# Fitting a helical minibinder to MED27

How can a pair of helices cover hydrophobic side chains while also satisfying the polar groups among them? This site on MED27 from Mytilus poses that problem, mixing aromatic and aliphatic surface with lysines and exposed backbone, mostly in loops.

Target sequence: MTLNLFPSTNETTVETVLNSLEKHLPDTSITVSRPNGSSCVLQITLSKTLKAVCVLRGFLIEYVNVKGYNEDFLSNDGKIDLWSKSRYKVFEKVSDLMMAGIQHYYYPQMPEITIRTFIQQWFNSYKTLFSAPCSKCGKHLQGGLPPVWRDFRTLAPLHDGCR

Starting minibinder, 88 residues: GEEEKRKRIREKLEDYKNFAPLLLLIIGRFEKTPKGLKIIRSYLKVFKEYIKELKAEADDDDKDVLDQLDALLKFVDKQAKKLGLNVN

Here is the predicted structure of the unmutated complex.
């Protein structure tokens, strides 16, 4: 049974969801490309903190590579470089932890919720990477790193050694 | 033992050397506001404490490690002085 008396062009595309997210996330910029026509590549920037490239299959994020806001994702020939690691150890670590976040928010039966929750909650929680102290020890720096971990339930920032 | 201790010290030294360029990024991000300067001071103070701790743990005759830790201390003091921050 349908309750929609006025049918619309209700096409829920990745682009539509991402545009909606960007409008509601003032520190986040999202650029979408489809270099081979089907797979989607996102470039996401958290203002003055970090950038990421994400590879999507449908609504599901398969891969994330994180770099600093002063870095780029360009290869020598000007094409998007998905694979080169950040020159900063902190962003290599954040890349690994983003992959853990993908697994935590993996709801394949609800793919729009999956990508919306990951970007809006997990990814966006890193806007405080350098500014928030660890929720356990109260300090910004431990062992050469800021609090790179986020609690899956509360999103509280924690050092790797404090979690 | 002694070999594991020396390996641990060298690993920490590398972590601290890797943090120094990141600290410059953090400084550039936050130096323009009083709240940001407090964040920078927190990073500088803790980093200086960690460098001093590691220097105290290092063997007195390991000149390469001690020279690099002294260079890191000078780096921290230089950044603090440029910004008018007390990290002692």
């Amino acid at each position: 049974m349908t309750l929609n008396l006025f049918p619309s062009t209700n096409e829920t595309t990745v682009e539509t969801v991402l545009n909606s997210l960007e409008k509601h996330l003032p520190d986040t910029s999202i650029t979408v490309s489809r270099p081979n026509g089907s797979s989607c590549v996102l470039q996401i920037t958290l203002s003055k903190t970090l950038k990421a490239v994400c590879v999507l299959r449908g609504f599901l994020i398969e891969y994330v590579n994180v770099k600093g806001y002063n870095e780029d994702f360009l290869s020598n020939d000007g094409k998007i470089d998905l694979w080169s690691k950040s020159r900063y150890k902190v962003f290599e670590k954040v890349s690994d932890l983003m992959m853990a976040g993908i697994q935590h928010y993996y709801y394949p039966q609800m793919p729009e919720i999956t990508i919306r929750t990951f970007i809006q909650q997990w990814f966006n929680s890193y806007k405080t990477l350098f500014s928030a102290p660890c929720s356990k020890c109260g300090k910004h720096l431990q062992g050469g790193l800021p609090p790179v971990w986020r609690d899956f339930r509360t999103l509280a920032p924690l050092h790797d050694g404090c979690r | 033992g002694e070999e594991e201790k020396r390996k641990r010290i060298r690993e920490k030294l590398e972590d601290y050397k890797n943090f120094a360029p990141l600290l410059l990024l953090i400084i550039g991000r936050f130096e323009k506001t009083p709240k940001g300067l407090k964040i920078i001071r927190s990073y500088l103070k803790v980093f200086k404490e960690y460098i001093k701790e590691l220097k105290a743990e290092a063997d007195d005759d390991d000149k390469d490690v001690l020279d690099q830790l002294d260079a890191l201390l000078k780096f921290v003091d230089k950044q603090a002085k440029k910004l008018g921050l007390n990290v002692n």

Nothing here is measured in an assay: the structures and all effects on binding are a model's predictions.

At the start, binder helix 1 lies across target Y88, V90 and F130, while helix 2 meets target H140 and L141. Each variant is made from the best design so far, the incumbent, and is compared with it.

## 1. I to P at position 26

Binder I26, in helix 1, rests against target F130. The proline variant is a far poorer predicted binder and is set aside. It cannot be placed reliably on the target, so its contacts are unknown. Proline lacks the backbone NH that a helix uses for hydrogen bonding, and probably distorts this part of the binding face.

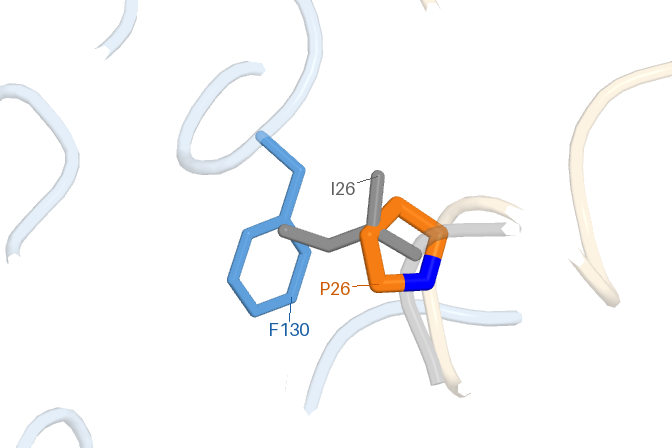
I to P at position 26, overlaid on the incumbent's pose beside target F130, with the old side chain gray, the new one orange and the target blue. Each close-up shows one of several predicted models, with close polar atoms joined by dashes; only those that persist from model to model count as bonds in the text.

## 2. N to D at position 18

Binder N18, in helix 1, only grazes target K89. Predicted affinity is higher with aspartate, and this variant becomes the incumbent. D18 makes no persistent contact with the target, so direct contacts do not explain the gain. Longer-range attraction to the positively charged K89 is a plausible cause.

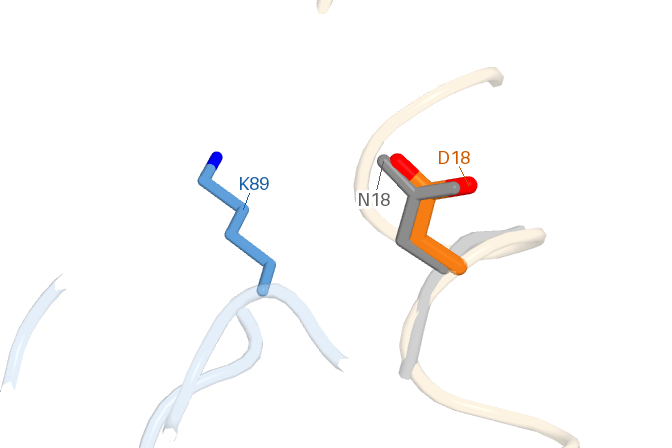
N to D at position 18, with target K89.

## 3. F to G at position 30

The ring of binder F30, in helix 1, covers target F130 and S131. Removing it is predicted to be deleterious, so F30 stays. Glycine makes no lasting contact, and target L141 also loses its packing with binder F47 and its backbone hydrogen bond with binder Y50. The ring may therefore help seat both helices.

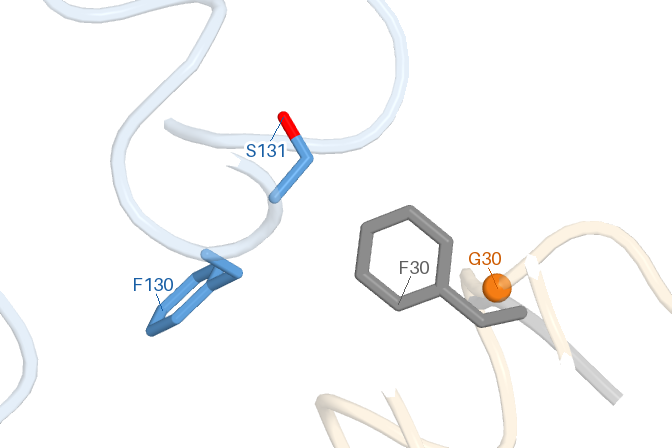
F to G at position 30, with target F130 and S131.

## 4. S to T at position 42

In helix 2, binder S42 touches target H140 and hydrogen-bonds to it. Threonine gives a poorer predicted binder and is dropped. T42 still touches H140, but the hydrogen bond is gone, as are the contacts of binder I39 with target H140 and binder Y50 with target Q142. The added methyl group may keep the hydroxyl from lining up with the histidine.

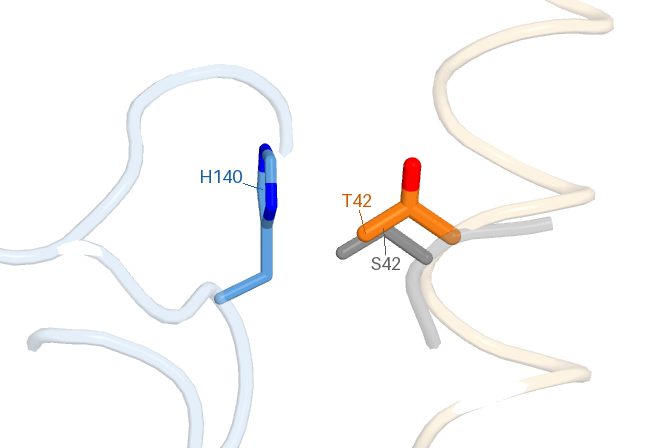
S to T at position 42, with target H140.

## 5. Y to K at position 50

Binder Y50, in helix 2, lies against target L141 and Q142 and hydrogen-bonds to the L141 backbone. With lysine, predicted affinity is lower, and the incumbent stands. K50 finds no stable partner, although binder D18 now touches target K89. Lysine seems to give up the tyrosine's hold on this loop without supplying another.

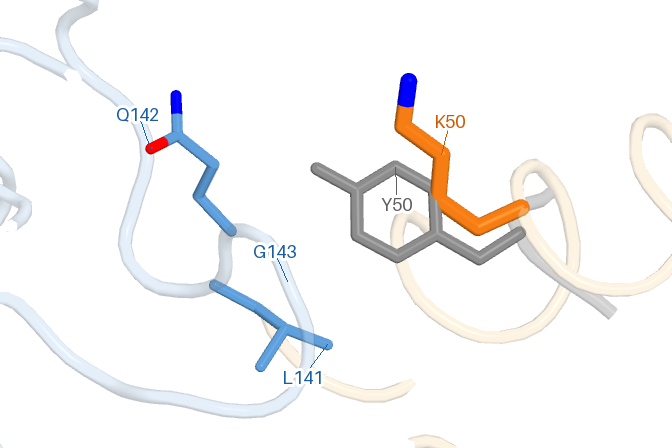
Y to K at position 50, with target L141, Q142 and G143.

## 6. L to V at position 22

Binder L22 projects from helix 1 into a hydrophobic patch of target Y88, V90 and F130. The swap is predicted to be beneficial, and V22 joins D18 in the incumbent.

Valine reaches the same residues, and neighboring binder P21 now meets target Y88. The gain comes despite the loss of a salt bridge from binder D15 to target K89 and a contact from binder L25 to target N70. A shorter side chain may let the helix settle closer to the patch.

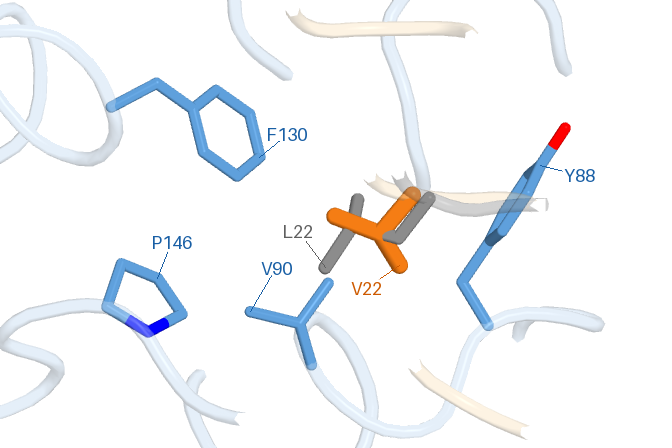
L to V at position 22, with target Y88, V90, F130 and P146.

## 7. R to K at position 29 and Y to E at position 50

Binder R29, in helix 1, leans on target K48. Binder Y50 now contacts target L141, Q142 and G143, still bonding to the L141 backbone. Together the swaps make a far better predicted binder, and both are carried forward.

K29 keeps the K48 contact and adds a hydrogen bond to target T49. E50 touches Q142 and hydrogen-bonds to the backbone of target G143 and G144. Elsewhere in the binder, D15 regains its salt bridge, Y16 reaches target G144, and D18 meets target Y88 as L25 leaves it.

A carboxylate can accept hydrogen bonds from backbone NH groups, which the lysine tried at position 50 cannot. That could explain why glutamate fits this loop, but neither swap is tested alone, so the credit belongs to the pair.

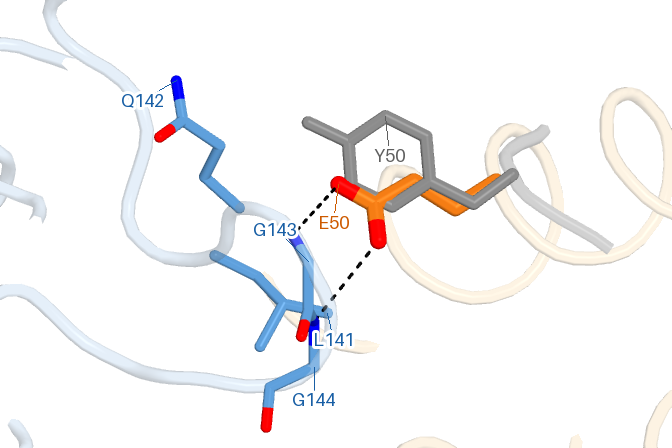
Y to E at position 50, with target L141, Q142, G143 and G144.

## 8. Y to W at position 43

Binder Y43, in helix 2, nestles among target F130, H140, L141 and P146 and hydrogen-bonds to the F130 backbone. Predicted affinity is much lower with tryptophan, so tyrosine remains.

W43 preserves those interactions, but binder I39 and S42 stop packing against target H140, and binder Y16 leaves target G143. The larger ring probably pushes its neighbors off the surface. A residue can keep all its partners while the interface around it suffers.

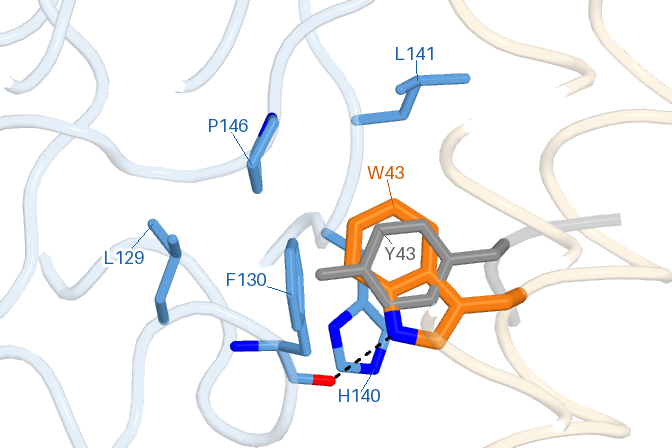
Y to W at position 43, with target L129, F130, H140, L141 and P146.

## 9. V to Y at position 46

Binder V46, in helix 2, touches target L141. The swap is predicted to be neutral and is not adopted. Tyrosine lies against target K139 instead, and binder Y16 loses target G143. There seems to be room for a large ring to trade one contact for another.

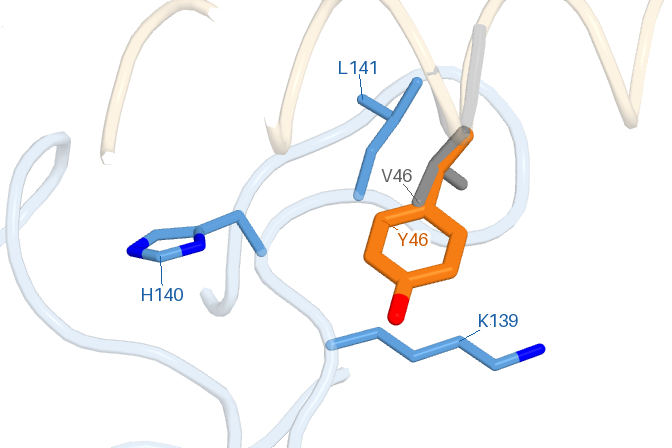
V to Y at position 46, with target K139, H140 and L141.

## 10. V to K at position 46

Here a flexible, charged side chain replaces the same valine beside target L141. Predicted affinity is about the same, and V46 stays. K46 maintains the L141 contact, presumably through its hydrocarbon stem with the charge left in solvent. Binder Y16 again loses target G143 at no evident cost.

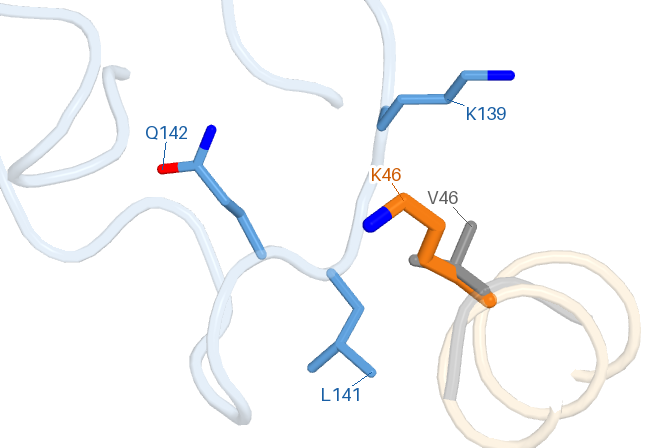
V to K at position 46, with target K139, L141 and Q142.

## 11. V to L at position 22

Binder V22 contacts target Y88, V90 and F130, and this swap restores the starting leucine. The result is a poorer predicted binder, so valine is retained.

Leucine touches the same patch, and binder K29 gains a hydrogen bond to the target K48 backbone. However, binder Y16 loses target G144, while binder D18 loses both target Y88 and its bond to the K89 backbone. As in variant 6, the extra bulk appears to hold the nearby helix away from the target.

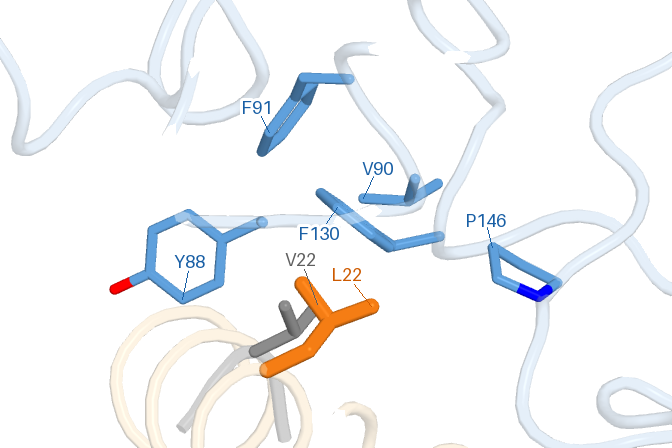
V to L at position 22, with target Y88, V90, F91, F130 and P146.

## 12. K to G at position 29

Binder K29 rests on target K48 and hydrogen-bonds to target T49. Deleting its side chain is predicted to be neutral, leaving the incumbent in place. The backbones of binder G29 and L25 now hydrogen-bond to target Y69, which L25 also packs against. These contacts may offset the loss, or the lysine may contribute little.

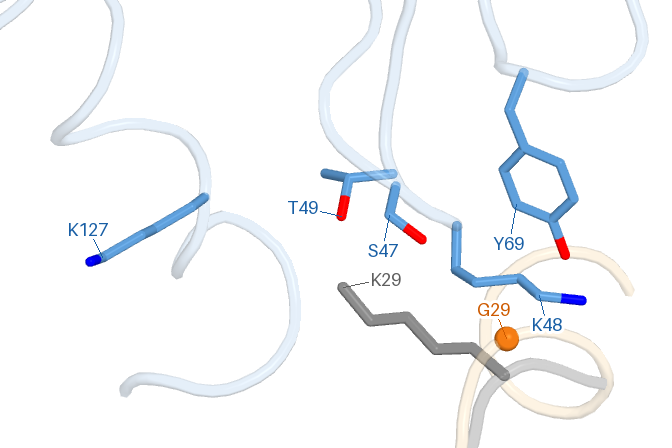
K to G at position 29, with target S47, K48, T49, Y69 and K127.

## 13. Y to H at position 16 and S to L at position 42

Binder Y16, in helix 1, lies over target G143 and G144, while binder S42 hydrogen-bonds to target H140. The combination is predicted to be deleterious, and neither swap is kept.

H16 still covers both glycines, and binder F19 gains target P146. L42, however, only brushes H140, and binder I39 loses contact with it. The missing hydrogen bond echoes variant 4 and is a likely cause, though a cost from H16 cannot be excluded.

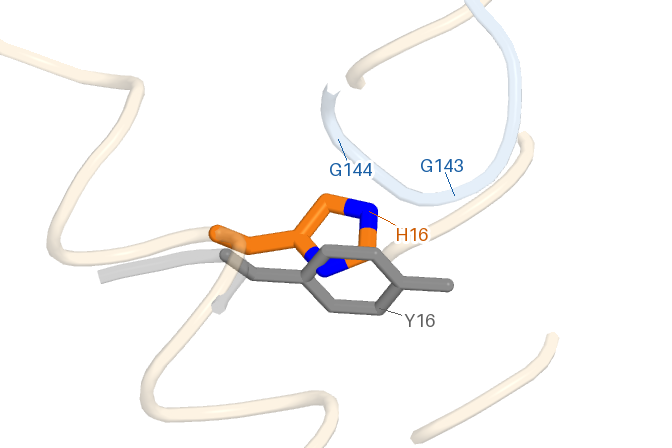
Y to H at position 16, with target G143 and G144.

## 14. V to I at position 46

This swap adds a carbon to binder V46, which sits against target L141. Predicted affinity is essentially unchanged, and valine is kept. I46 touches both target K139 and L141, while binder Y43 loses target P146. Together with the tyrosine and lysine results, this suggests a tolerant position at the rim.

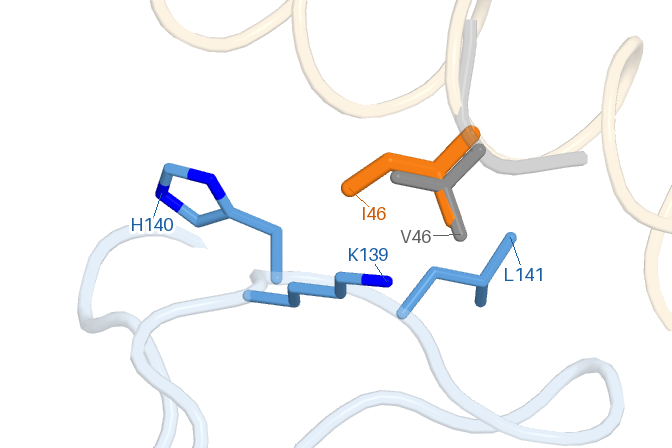
V to I at position 46, with target K139, H140 and L141.

## 15. L to Q at position 25

Binder L25, in helix 1, contacts target N70. The glutamine variant is neither a better nor a poorer predicted binder, so L25 remains. Q25 hydrogen-bonds to the target T49 backbone instead. The new bond may only repay the lost packing and the cost of displacing water.

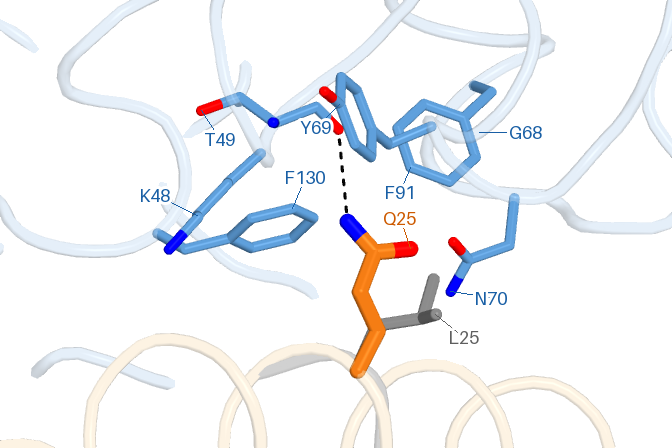
L to Q at position 25, with nearby target residues including T49, Y69 and N70.

## What this target wants from a binder

The best design is variant 7, which carries N to D at position 18, L to V at position 22, R to K at position 29 and Y to E at position 50. Its predicted affinity is far higher than that of the start, and its interface is modelled with confidence.

Final sequence: GEEEKRKRIREKLEDYKDFAPVLLLIIGKFEKTPKGLKIIRSYLKVFKEEIKELKAEADDDDKDVLDQLDALLKFVDKQAKKLGLNVN

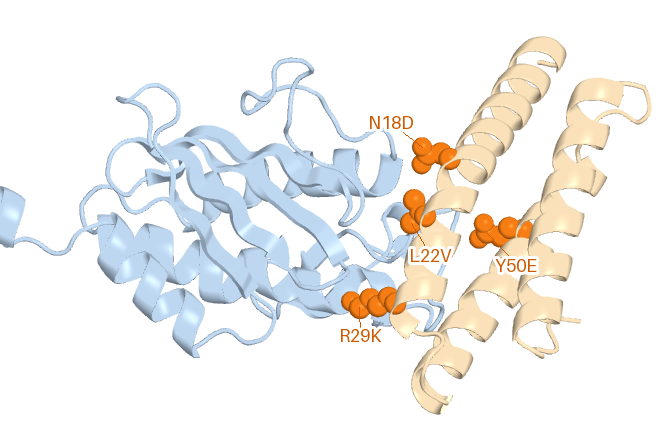
The final complex, with the target pale blue, the binder pale orange and side chains that differ from the start as orange spheres.

The predictions favor a closely fitted hydrophobic center. Binder V22, I26, F30 and Y43 surround target F130, with valine preferred over leucine at 22 and tyrosine strongly preferred over tryptophan at 43. Binder F19 and F47 cover target L141, though neither is varied.

Around that center, they favor polar groups matched to their surroundings: aspartate at 18 near target K89, and a small serine hydroxyl at 42 for target H140. Glutamate at 50, facing the backbone of target G143 and G144, is favored in combination with lysine at 29. Binder positions 25, 29 and 46 each tolerate quite different residues.

The swaps to avoid, on these predictions, are proline at 26, glycine at 30, lysine at 50, and added bulk at 22, 42 or 43, where a larger side chain appears to cost its neighbors their contacts.